User: A histidine on an exposed helix marks this site on a DUF1330 domain-containing protein from an unclassified Sphingobium. How does a nanobody meet it?

Target: MTIYIVSAMDKHDERLYAEYEADAHATFAGHDDIEILAISDHVRAIEGEPPGQRMVLIRAADEAAFDRWYHSPAYQAAKAKRLAASHARFTVMLD

Starting nanobody, numbered sequentially along the chain: QVQLVESGGGLVQAGGSLRLSCAASGFTSDIDMMAWYRQAPGKEREWVAAIIISVGLTKYADSVKGRFTISRDNAKNTVYLQMNSLKPEDTAVYYCYVLQKRQYWGQGTQVTVSA

Expert: Binder Met33, Tyr37, Tyr97 and Leu99 surround that histidine, target His25. CDR2 lies along the same helix, while CDR3 meets a neighbouring strand. All structures and effects here come from comparing computed models, not from measurement.

User: What does D32E in CDR1 do?

Expert: It gives a better predicted binder and becomes the running best. Like aspartate, Glu32 sits near the negative target Glu21, but it also forms a salt bridge with target Arg54, probably thanks to its longer reach.

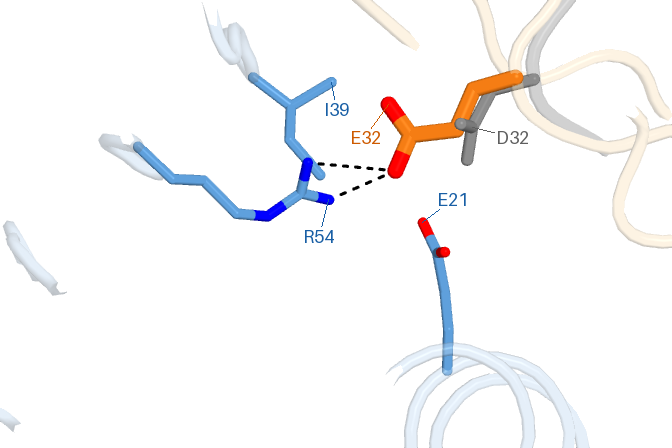
D32E near target Glu21 and Arg54, with the old side chain gray, the new one orange and target residues blue. Throughout, dashed lines are the polar contacts of just the one model drawn; the text goes by what most predictions agree on, which may be fewer bonds.

User: And L57G/L99M/R102Y?

Expert: This mutant is predicted to be severely damaging. It has no reliable placement, so new contacts are unknown. It alters binder Leu57 on the helix, Leu99 on the strand and Arg102, which pairs with target Glu35.

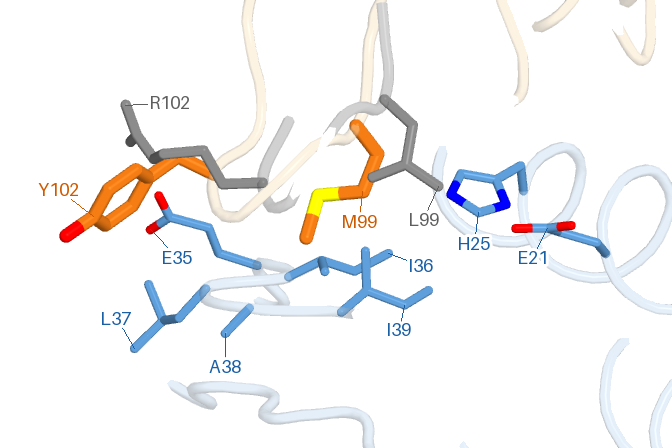
L99M/R102Y laid onto the earlier pose, near target Glu35, Ile36 and Ile39.

User: What about T28S/I52V?

Expert: The pair is predicted to be advantageous and is carried forward. Binder position 28 has no lasting contact either way. Val52 keeps target Ala18 but gives up Glu21 and Ala22, so the contacts don't explain the gain.

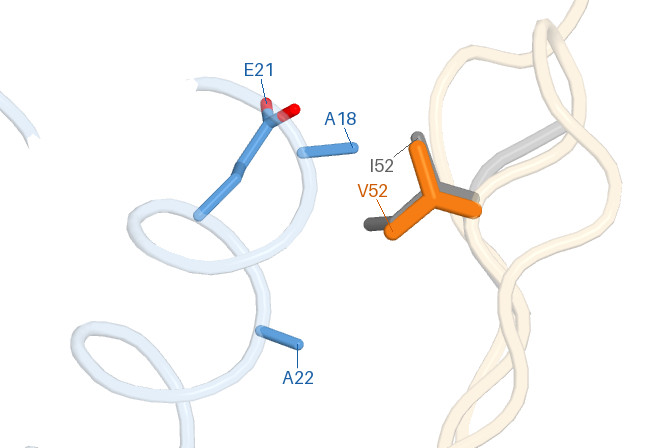
I52V beside target Ala18, Glu21 and Ala22.

User: How does E32Q/M33L/V52Y fare?

Expert: It is a much poorer predicted binder. Leu33 still meets target His25, and Tyr52 adds target Glu21, but neutral Gln32 loses the bridge to target Arg54. That loss may contribute.

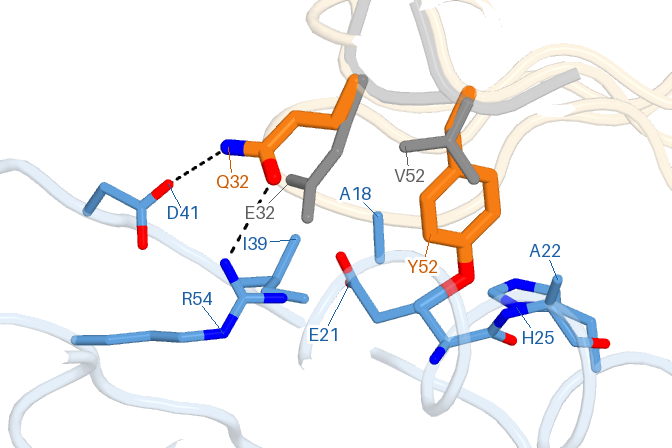
V52Y/E32Q near target Ala18, Glu21 and Arg54.

User: And K101M/Q103Y in CDR3?

Expert: These changes are predicted to be very damaging. Met101 keeps the backbone hydrogen bond to target Ile39. Tyr103 turns to target His25, giving up glutamine's bond to the target Ile36 backbone, and binder Arg102 loses its salt bridge.

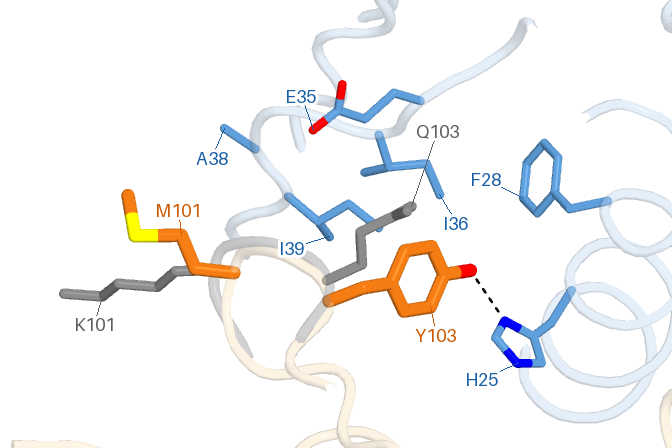
Q103Y/K101M near target His25, Ile36 and Ile39.

User: What happens with E32P/L99Q?

Expert: The result is a far poorer predicted binder, with no dependable pose. Proline removes the charge facing target Arg54, and glutamine puts a polar group where leucine meets target Ile36 and Ile39. Either could be responsible.

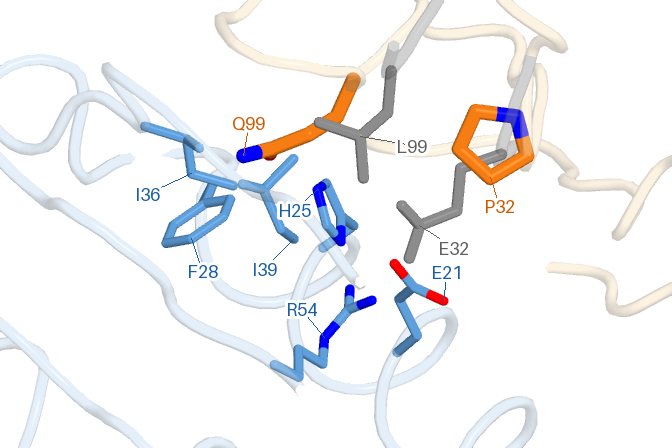
L99Q/E32P laid onto the earlier pose, near target Ile36, Ile39 and Arg54.

User: And E32V/K101Y/Q103M?

Expert: This combination is predicted to be highly damaging. Tyr101 preserves backbone pairing and Met103 reaches target Phe28, but the bridge to target Arg54 and the bond to target Ile36 disappear. Added hydrophobic contact apparently cannot compensate.

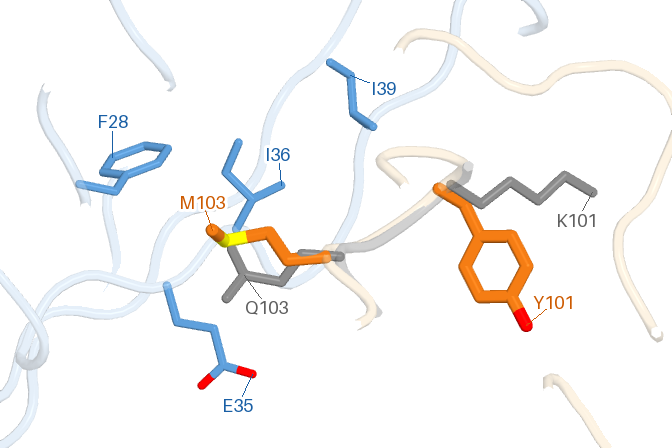
Q103M/K101Y near target Phe28, Ile36 and Ile39.

User: What about M33L/T58I/K101R?

Expert: A better predicted binder results, and it becomes the running best. Leu33 touches target Glu21 as well as His25, Arg101 keeps the backbone bond, and position 58 stays out of contact. Binder Tyr37, Val52 and Val55 gain contacts along the helix, suggesting a snugger fit, though no single change can be credited.

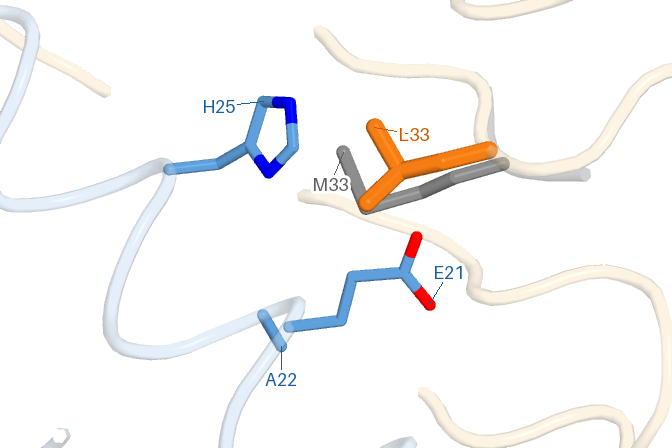
M33L beside target Glu21, Ala22 and His25.

User: What does V55M in CDR2 do?

Expert: It is predicted to be tolerated, with essentially no difference, so valine stays. Methionine extends the contact from target Arg15 to Glu14 and Ala18, while binder Tyr37 loses target Ala29. Extra coverage here seems to earn little.

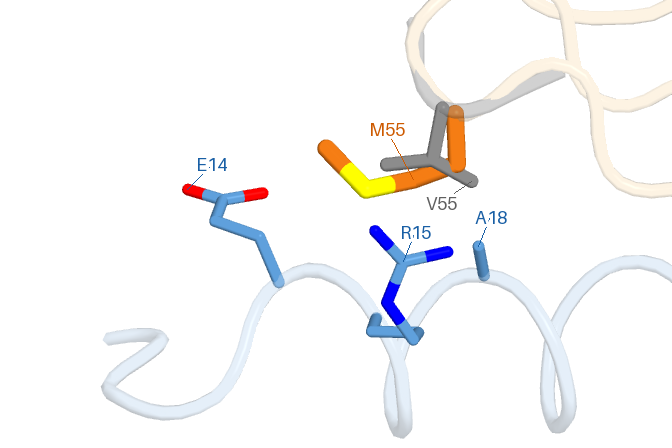
V55M beside target Glu14, Arg15 and Ala18.

User: And Y97E/Q103N?

Expert: This mutant is a far poorer predicted binder. Glu97 still hydrogen-bonds to target His25, but Asn103 only grazes target Ile36, losing glutamine's bonds there. The shorter side chain may fail to hold the strand.

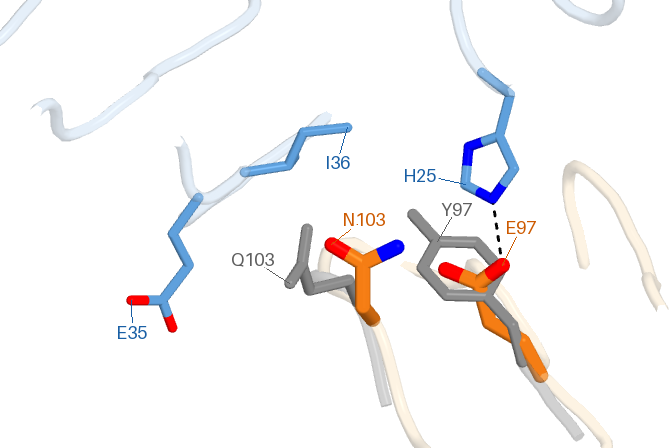
Q103N/Y97E near target His25, Glu35 and Ile36.

User: How about E32N/L33M/R101K?

Expert: It is predicted to be strongly damaging. Binder positions 33 and 101 revert to their starting residues and keep their contacts. Asn32 trades the bridge to target Arg54 for a hydrogen bond with target Glu21, possibly a poor exchange.

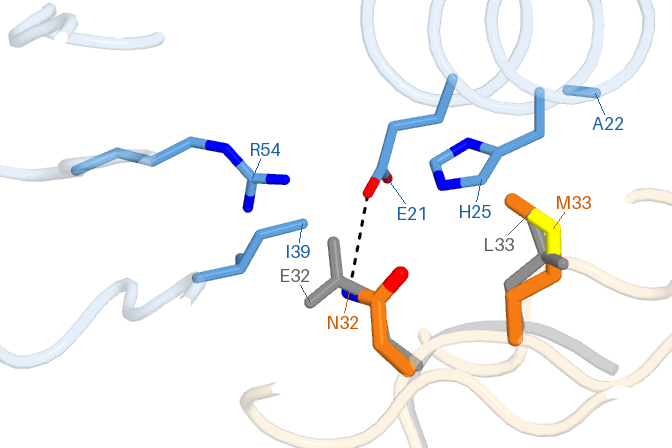
E32N/L33M near target Glu21, His25 and Arg54.

User: And V52E/L57I/K59N, all in CDR2?

Expert: Together they make a much poorer predicted binder. Ile57 keeps leucine's contacts, but Glu52 brings negative charge near target Glu21. Asn59 replaces salt bridges to target Glu19 and Asp23 with a hydrogen bond to Asp23. Both shifts plausibly suit this acidic helix badly.

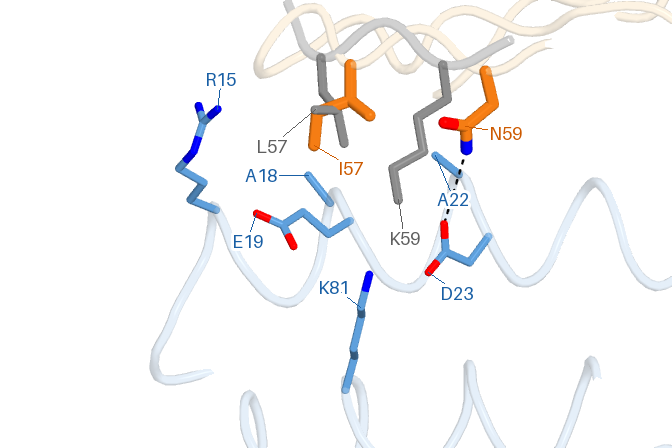
L57I/K59N near target Ala18, Glu19 and Asp23.

User: What does K59Q/Q103Y do?

Expert: The pair is predicted to be very damaging. Gln59 still touches target Ala22 but lacks lysine's salt bridges, and Tyr103 lies against target Glu35 and Ile36 without hydrogen bonding. Both ends of the interface lose polar anchors.

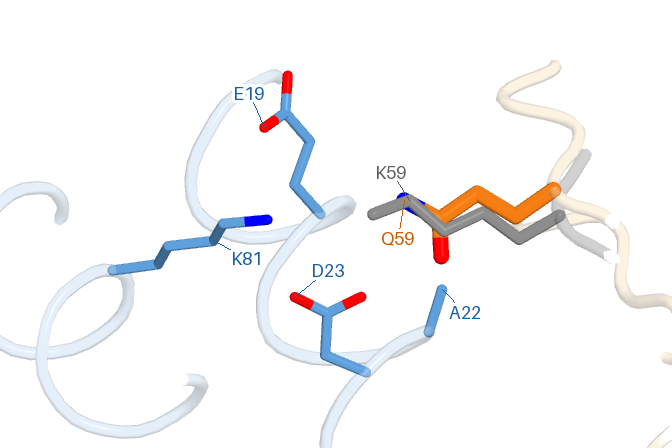
K59Q near target Glu19, Ala22 and Asp23.

User: And V52T/L57I?

Expert: This is a poorer predicted binder. Ile57 again meets target Ala18 and Glu19, while Thr52 loses target Ala22. A hydroxyl may suit these alanines less than a methyl, though isoleucine's different shape could also matter.

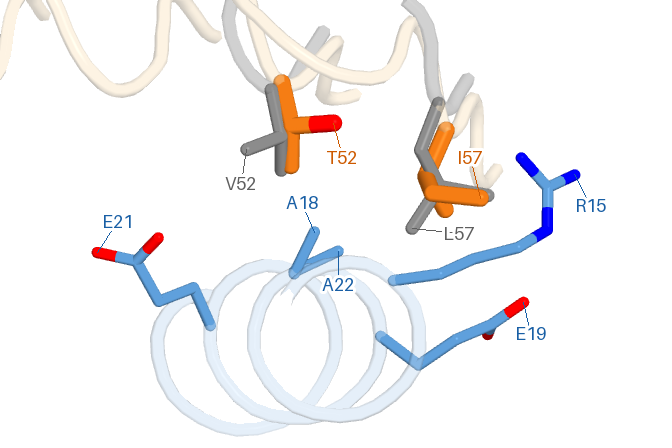
L57I/V52T near target Ala18, Glu19 and Ala22.

User: What about L33R?

Expert: It is predicted to be severely damaging. Arginine gains a salt bridge with target Glu21, but abandons target His25 and approaches the positive target Arg54. Binder Glu32 loses its own bridge, so the new charge seems to disrupt its neighbour.

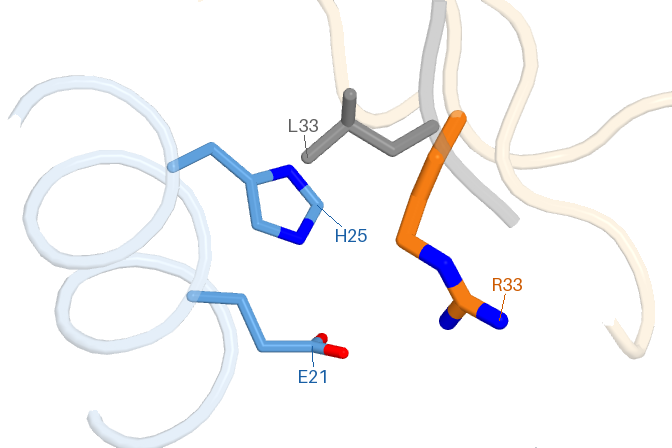
L33R beside target Glu21 and His25.

User: And E32N by itself?

Expert: It gives a poorer predicted binder. Asn32 only brushes target Arg54, and binder Tyr97 loses target His25. With nothing else changed, this supports a role for glutamate's charge and reach.

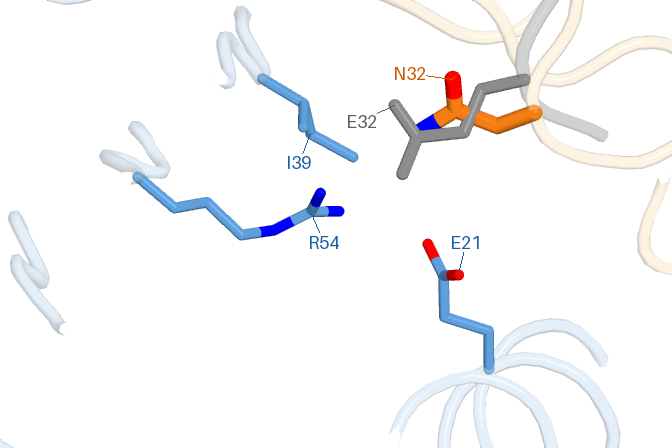
E32N near target Glu21, Ile39 and Arg54.

User: How does E32L/L33V/V55L fare?

Expert: These changes are predicted to be highly damaging. Leu32 contacts target Ile39 instead of Arg54, and the shorter Val33 scarcely reaches target His25. Leu55 adds target Ala18, apparently too little to offset those losses.

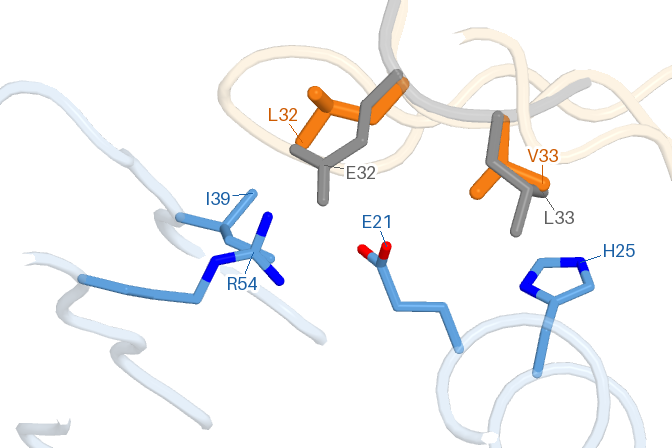
E32L/L33V near target His25, Ile39 and Arg54.

User: Which design is best overall?

Expert: The one carrying T28S/D32E/M33L/I52V/T58I/K101R. It is a far better predicted binder than the start, with a confidently modelled interface.

Final sequence: QVQLVESGGGLVQAGGSLRLSCAASGFSSDIELMAWYRQAPGKEREWVAAIVISVGLIKYADSVKGRFTISRDNAKNTVYLQMNSLKPEDTAVYYCYVLQRRQYWGQGTQVTVSA

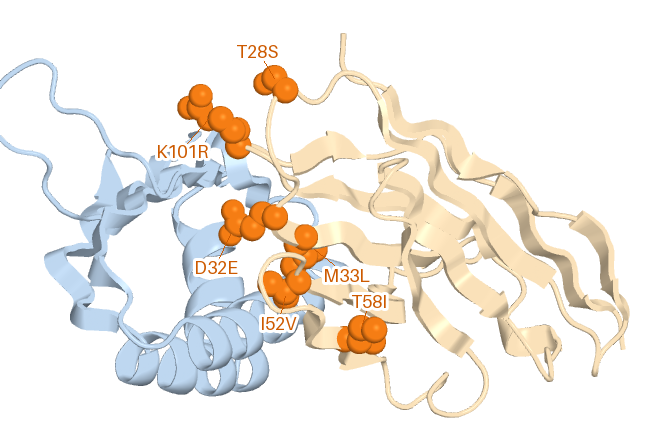
The final complex, target pale blue and binder pale orange, with side chains that differ from the start as orange spheres.

User: What does this target want from a binder?

Expert: The predictions favor glutamate at binder position 32, reaching target Arg54, and leucine at 33, with Tyr37 and Tyr97 completing the surroundings of target His25. Along the helix, they favor compact, nonpolar Val52 and Leu57 against the alanines, and Lys59 facing target Glu19 and Asp23. Binder position 55 accepts valine or methionine.

On the strand, they favor binder Leu99 against the target's isoleucines, a backbone bond from position 101, Arg102 paired with target Glu35, and Gln103 bonded to target Ile36. Most of these preferences are inferred from combined changes.

The clearest things to avoid are asparagine at binder position 32 and arginine at 33. More broadly, the predictions disfavor giving up established salt bridges or hydrogen bonds for extra bulk.